Q: The target is a bacterial antibiotic biosynthesis monooxygenase, possibly a single domain of it: MFGLIGHITVQPGRRAELAAILLEGSDALPGCMSYVVAEDVADADGLWVTEVWTDQAAHRASLELPEVQASIARGRPLIVEFDQFHETRPLQVGSA

The starting design is a 72-residue minibinder: MSKIVKMLKQKMKIYGTKDPEEIYKIVEDFEKYAKENGLNGDSFSVFADFVEENYPDYYDEIMDKFYYAIFS

Predicted complex (target, then binder):
């Protein structure tokens, strides 16, 4: 399994809008085992995004999908900062 | 090394790039620029502005690395 954990800062007042874009673009992606968008409790403009993929190749292939590219184009103007980025090796997907 | 440069290097390892040596030179130039001007070298927006102004031919390739990890 191939995992990613990211934290971003969103334009003030636009966090819910960006979260909706991220959730729309991640629906039913081949090889995506989990995709969680979470509001940062300590930062009103912060989002955590946690991803689990069957492998790195499945993740890279998703970037070529029109729906993913459309989500990137819609969402990128709303992002102010990329605060954290971690590649992980997930051991288990809970409740799966 | 700044947080944003560390992030970019991690993303380049995941996604690849056509010209890694040129991008490494660009990030070295950025770290010097940020230090000399008292700017926040950990800021994505400071880095993005630097690349757009000084290395516009690489802007899309460099910025796409940041977006790829969030949107998929």

What is the site like?

A: It combines strands and helices of the target. The strands supply hydrophobic Ile8, Val49, Phe82 and Phe85, along with acidic Glu81, Asp83 and Glu87. The helices add Leu22, His59, Leu63, Ile72 and Arg76. All structures and binding effects here are model predictions, so experiments might show something different.

Q: Call the best binder so far the parent. The first edit is aspartate 64 to asparagine, in helix 4, where Asp64 has no steady target contact. Is this variant predicted to improve on the parent?

A: Yes, and it becomes the parent. Asn64 makes no steady contact either, and binder Tyr67 loses touch with target Ile79. The edit removes a negative charge, but the contacts don't explain the gain.

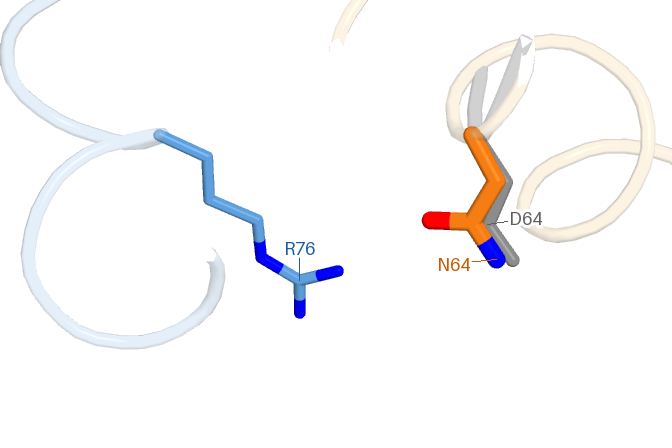
Aspartate 64 to asparagine, with the old side chain gray, the new one orange and target Arg76 blue. Each close-up shows one of several predicted models, with close polar atoms joined by dashes; only those that persist from model to model count as bonds in the text.

Q: Binder Ile70, in helix 4, rests against target Ile8, Leu22, Val49 and Phe82, and its backbone hydrogen-bonds to Tyr35. Is isoleucine 70 to valine worth pursuing?

A: Not for binding, which is predicted to be about unchanged, so Ile70 stays. Valine loses Val49 but keeps the rest, suggesting that the pocket tolerates a slightly smaller hydrophobic group.

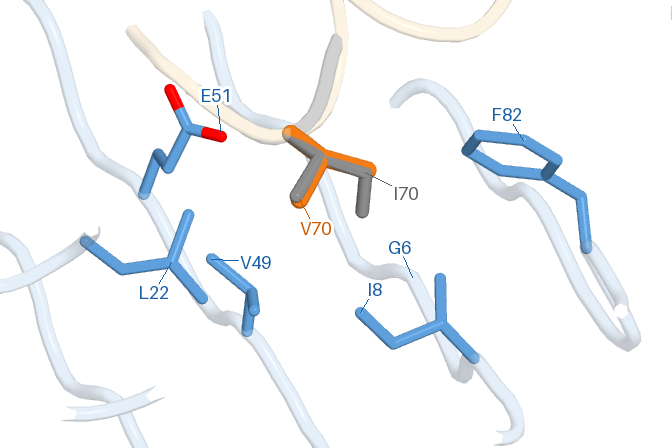
Isoleucine 70 to valine, with target Ile8, Leu22, Val49 and Phe82.

Q: Binder Ile4, in helix 1, only grazes target Phe82. What is the predicted effect of isoleucine 4 to tryptophan?

A: Decline, and a large one. Trp4 finds no steady contact. Binder Lys3 and Ser45 lose their hydrogen bonds to target Asp83 and Glu81, although the binder's tail gains contacts with target His59 and Trp53. The bulky ring may shift how the binder sits.

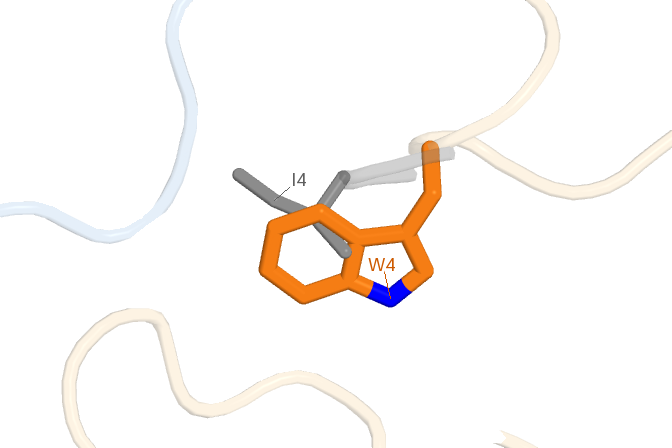
Isoleucine 4 to tryptophan, with the parent laid onto the new pose.

Q: Binder Tyr15, in helix 1, lies against target His59 and Leu63 and hydrogen-bonds to that histidine. Does tyrosine 15 to isoleucine compromise recognition?

A: Yes, predicted recognition suffers badly. The variant cannot be placed on the target with confidence, so its contacts are unknown. Hydrophobicity alone apparently cannot replace the ring and its hydroxyl.

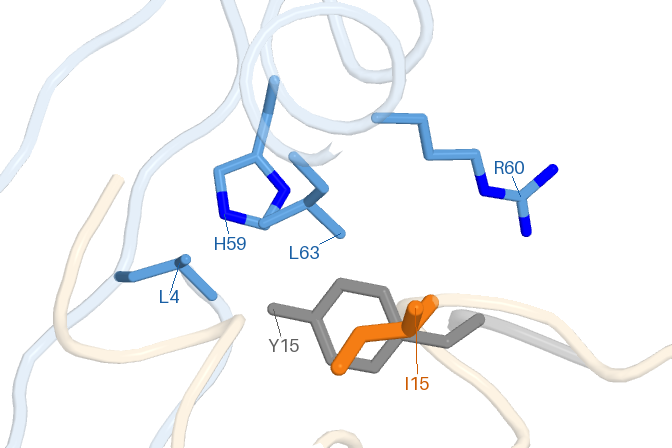
Tyrosine 15 to isoleucine, with target Leu4, His59, Arg60 and Leu63.

Q: Is tyrosine 15 to serine, at that same contact with target His59 and Leu63, predicted to improve on the parent?

A: No, it is a large step backward, again without a reliable pose. Serine has a hydroxyl, but probably lacks the reach and packing surface of tyrosine.

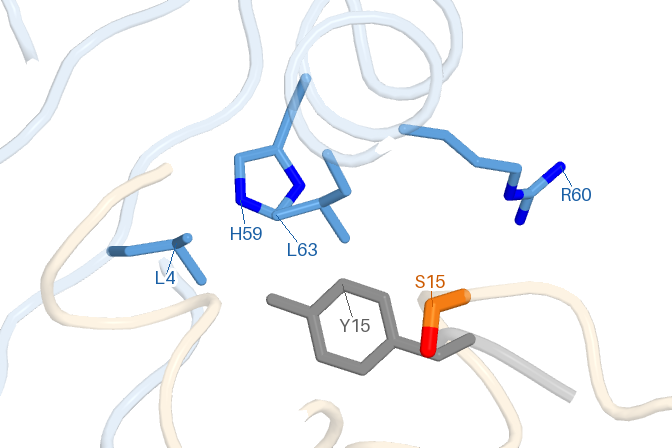
Tyrosine 15 to serine, with target Leu4, His59, Arg60 and Leu63.

Q: Binder Ala69, in helix 4, touches target Phe85. Is alanine 69 to serine worth pursuing?

A: Yes, it is predicted to bind better, and it joins Asn64 in the parent. Ser69 still touches Phe85. Binder Ser45 gains a hydrogen bond to the backbone of target Val80, and binder Tyr67 regains target Ile79, so the benefit may come from a subtle change in seating.

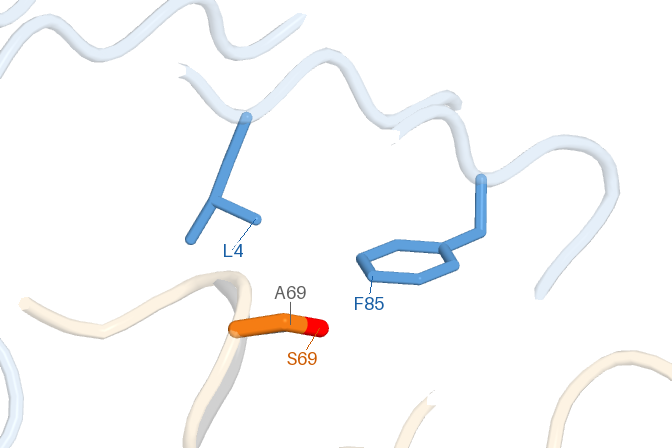
Alanine 69 to serine, with target Leu4 and Phe85.

Q: Binder Lys11, in helix 1, also leans on target Phe85. What verdict describes the predicted effect of lysine 11 to leucine?

A: Improvement, so Leu11 is carried forward. It keeps the Phe85 contact, and an uncharged, hydrophobic side chain probably suits that ring better. Binder Tyr68 gains a backbone hydrogen bond to target His59, and binder Ser72 meets target Tyr35. Meanwhile, binder Met7, Ile70 and Phe71 lose target Asp83, Leu22 and Leu18, respectively.

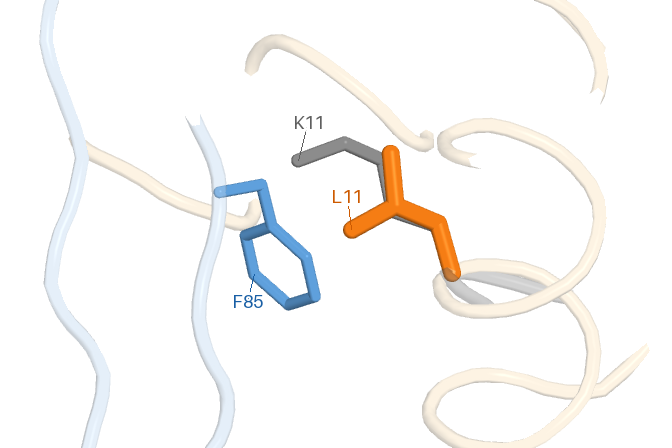
Lysine 11 to leucine, with target Phe85.

Q: Binder Phe71, in the tail after helix 4, nestles among target Leu22, Ser71, Ile72, Gly75 and Ile79. Does phenylalanine 71 to tryptophan compromise recognition?

A: No, predicted recognition is essentially unaffected, and the parent keeps Phe71. Tryptophan holds the same contacts, reaches target Leu18 and hydrogen-bonds to target Ser71. The pocket seems to accept a larger aromatic ring without rewarding it.

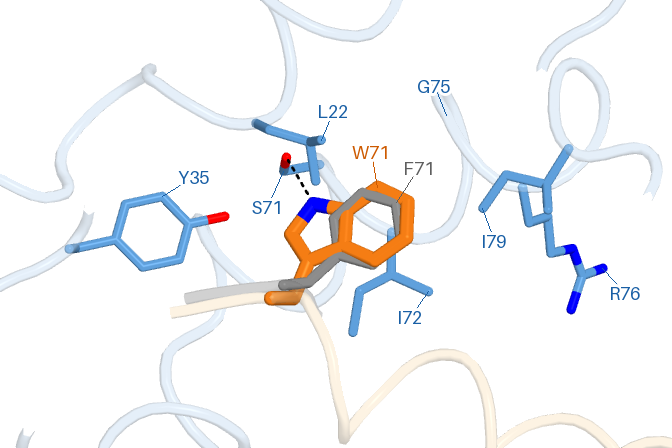
Phenylalanine 71 to tryptophan, with target Leu22, Ser71, Ile72, Gly75 and Ile79.

Q: Binder Lys13, in helix 1, has no steady partner on the target. Is lysine 13 to arginine a predicted improvement?

A: No, it is roughly equal, so the parent stands. Arg13 forms a salt bridge with target Glu87, but such pairs often gain little at a surface, where water competes for both charges.

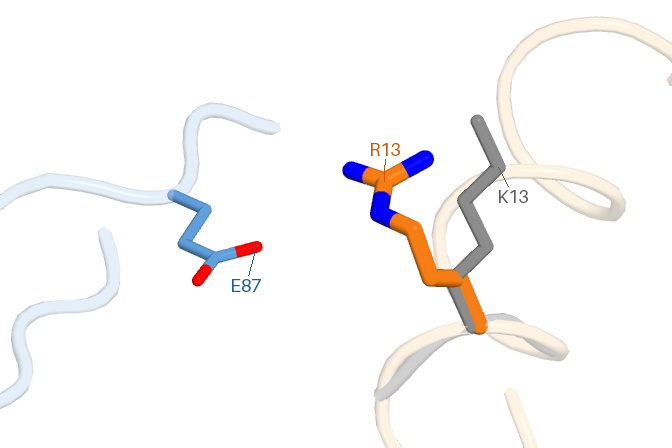
Lysine 13 to arginine, with target Glu87.

Q: Binder Asp49, in helix 3, makes no lasting target contact. Is aspartate 49 to alanine worth pursuing?

A: Not for binding, which is computed to stay about the same. Ala49 doesn't engage the target either, which probably explains the indifference.

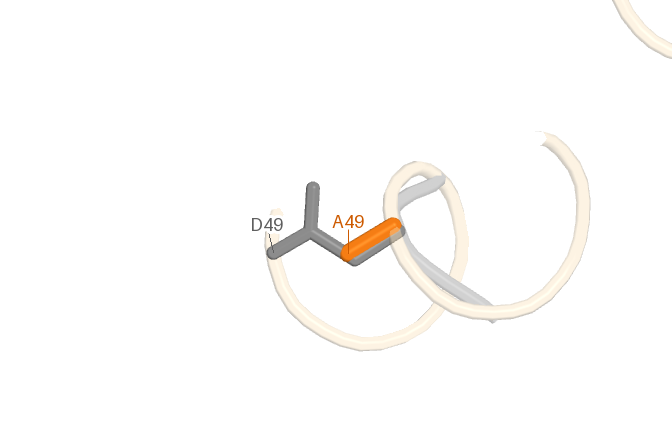
Aspartate 49 to alanine, with no target residue close enough to draw.

Q: Binder Gln10, in helix 1, sits against target Phe85. What is the predicted effect of glutamine 10 to lysine?

A: Negligible, so Gln10 stays. Lys10 touches the same ring, and the methylene groups of either side chain can presumably supply that contact.

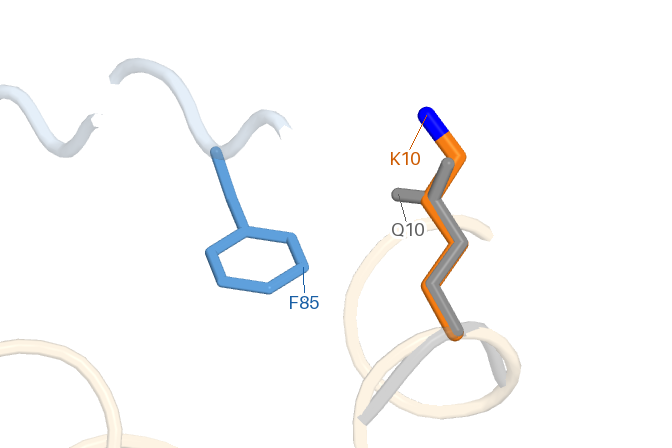
Glutamine 10 to lysine, with target Phe85.

Q: Binder Glu21, in helix 2, has no steady target contact. Does glutamate 21 to lysine compromise recognition?

A: No, modelled recognition is about the same, and the parent is retained. Lys21 also lies away from the target, probably too far for the charge reversal to matter.

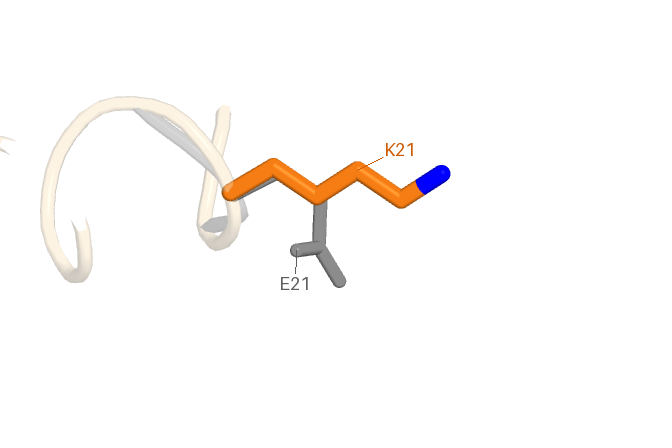
Glutamate 21 to lysine, with no target residue close enough to draw.

Q: Back to binder Phe71, among target Leu22, Ser71, Ile72, Gly75 and Ile79. Is phenylalanine 71 to glutamate predicted to improve on the parent?

A: No, it is a large step backward. Glu71 hydrogen-bonds to target Ser71 but trades the ring's packing for contacts with target Leu63 and Val68. Binder Tyr67 also loses target Phe82, and new hydrogen bonds to target Glu81 and Arg76 don't compensate. Since tryptophan is tolerated, this pocket likely needs a large nonpolar surface.

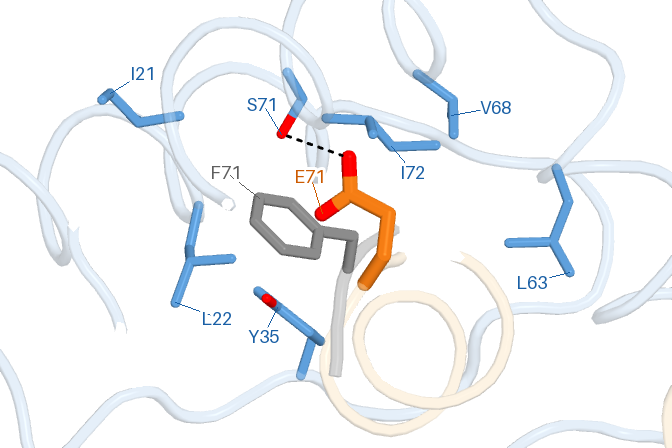
Phenylalanine 71 to glutamate, with target Leu22, Leu63, Val68, Ser71 and Ile72.

Q: Binder Asp19, in the loop after helix 1, has no consistent target contact. Is aspartate 19 to histidine worth pursuing?

A: Not for binding, as the prediction hardly moves. His19 finds no partner either, so this position seems to lie outside the interface.

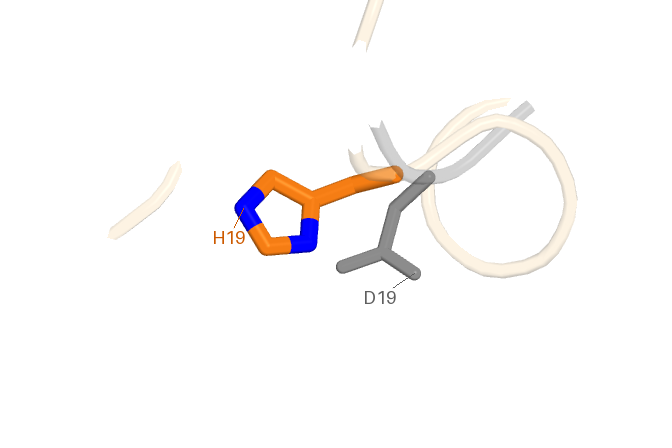
Aspartate 19 to histidine, with no target residue close enough to draw.

Q: Binder Ile70 now touches target Ile8, Val49 and Phe82, with its backbone bonded to Tyr35. Describe the predicted effect of isoleucine 70 to aspartate.

A: Decline, a steep one, and no trustworthy pose emerges. Valine's near equivalence suggests that a little size can be spared here, so the likelier problem is burying a charge among hydrophobic residues.

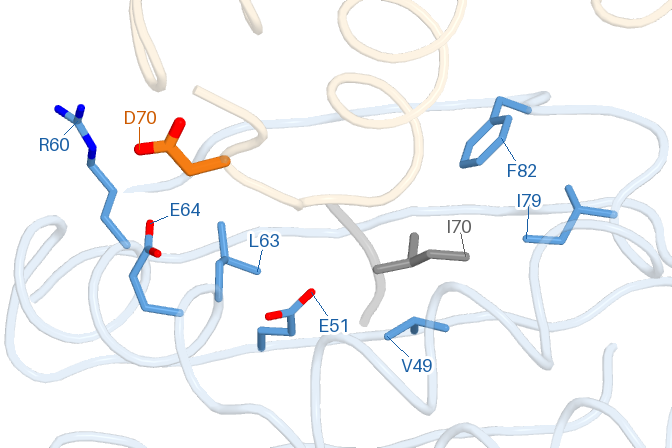
Isoleucine 70 to aspartate, laid onto the parent's pose, with target Val49, Glu51, Ile79 and Phe82 among the residues drawn.

Q: Binder Tyr67, in helix 4, spans target Ile72, Arg76, Ile79 and Phe82. Does tyrosine 67 to threonine compromise recognition?

A: Yes, severely in the prediction. Of those partners, Thr67 keeps only Arg76. Binder Asn64 gains a hydrogen bond to that arginine, and binder Ser45 switches from target Val80 to Glu81. Threonine is probably too short to bridge the target's helix and strand as the ring does.

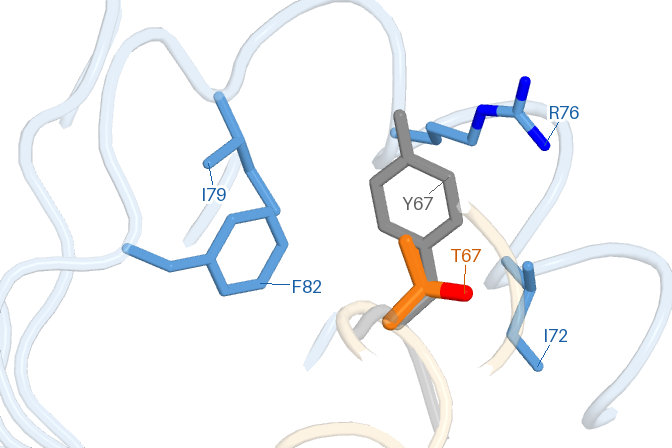
Tyrosine 67 to threonine, with target Ile72, Arg76, Ile79 and Phe82.

Q: The parent still has Tyr15 against target His59 and Leu63. Is tyrosine 15 to aspartate a predicted improvement?

A: No, it is far worse. Asp15 makes a backbone hydrogen bond to target Arg60, and binder Ile14 picks up target Phe2, but the tyrosine's contacts vanish. Together with isoleucine and serine, this suggests that the position needs the ring's reach and packing, perhaps with its hydrogen bond.

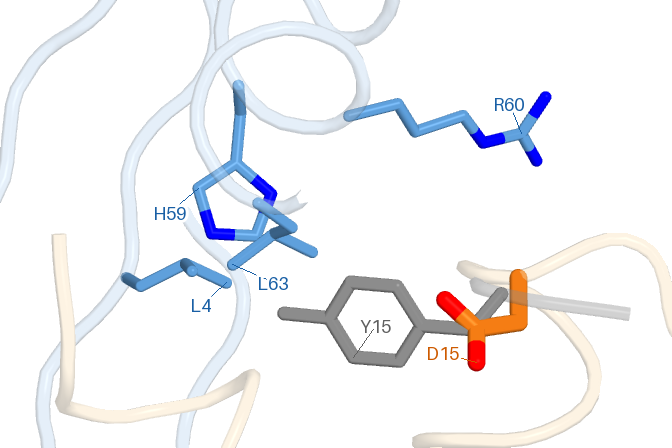
Tyrosine 15 to aspartate, with target Leu4, His59, Arg60 and Leu63.

Q: Binder Asp42, in the loop before helix 3, just brushes target Glu81. Is aspartate 42 to lysine worth pursuing?

A: No, it is predicted to bind far worse. Lys42 has no steady contact. Binder Lys3 and Asp49 gain salt bridges to target Glu81 and Arg76, but binder Lys3, Met7 and Gln10 lose their respective contacts with target Asp83, Phe82 and Phe85. Asp42 may help hold the binder's shape or orientation despite contributing little directly.

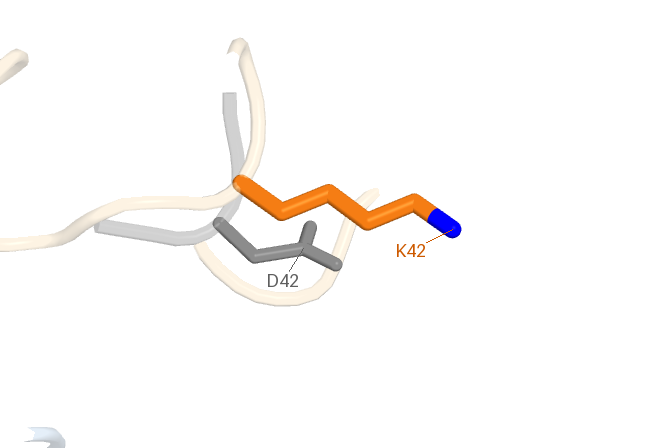
Aspartate 42 to lysine, with the parent laid onto the new pose.

Q: Binder Ser72, at the C-terminus, touches target Tyr35 and Trp53. Does serine 72 to tyrosine compromise recognition?

A: Yes, predicted recognition is worse. Tyr72 hydrogen-bonds to the target backbone at Ile21, Leu22 and Gly25, and adds packing that includes target Ser26, Leu29 and Val68. Its own backbone bonds to target His59 and Ser62, while binder Tyr68 loses its bond to His59. The many added contacts don't explain the decline, though crowding is possible.

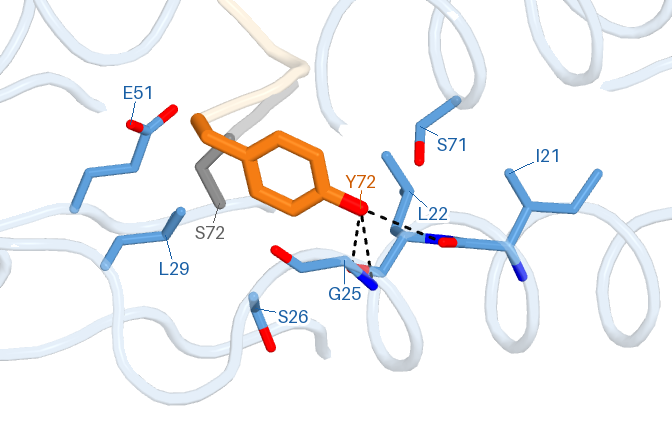
Serine 72 to tyrosine, with target Ile21, Leu22, Gly25, Ser26 and Leu29.

Q: Which design comes out best overall?

A: The one combining aspartate 64 to asparagine, alanine 69 to serine and lysine 11 to leucine. It is predicted to bind far better than the start, with a confidently modelled interface. Its sequence is: MSKIVKMLKQLMKIYGTKDPEEIYKIVEDFEKYAKENGLNGDSFSVFADFVEENYPDYYDEIMNKFYYSIFS

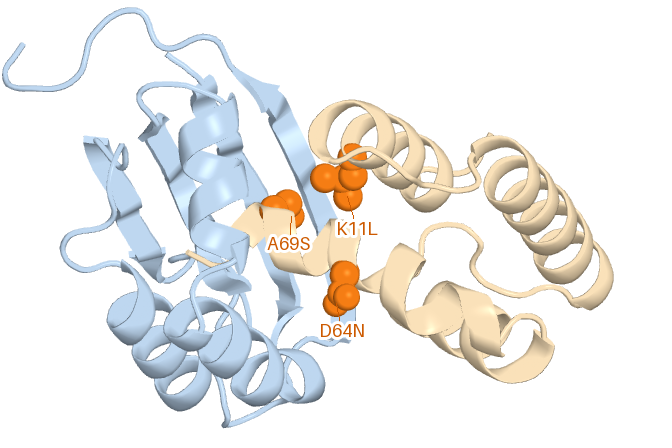
The final complex, with the target pale blue, the binder pale orange and the side chains that differ from the start as orange spheres.

Q: What does this target want from a binder?

A: The predictions favor hydrophobic anchors on helix 4 and the tail. Binder Tyr67 spans target Ile72 and Phe82, isoleucine or valine at 70 fits beside target Ile8, and phenylalanine or tryptophan at 71 sits between target Leu22 and Ile79. On helix 1, they favor tyrosine at 15 against target His59 and Leu63, and leucine over lysine at 11 against target Phe85. Binder residues 43 to 45 add hydrogen bonds to target Val80 and Glu81, though no variant tests them. Binder Ser69 and Asn64 are also favored, for less clear reasons.

The predictions argue against acidic residues at binder positions 15, 70 and 71, smaller replacements for Tyr15 or Tyr67, bulky rings at 4 or 72, and lysine at 42. An extra salt bridge or a wider spread of contacts is not enough by itself to improve predicted binding.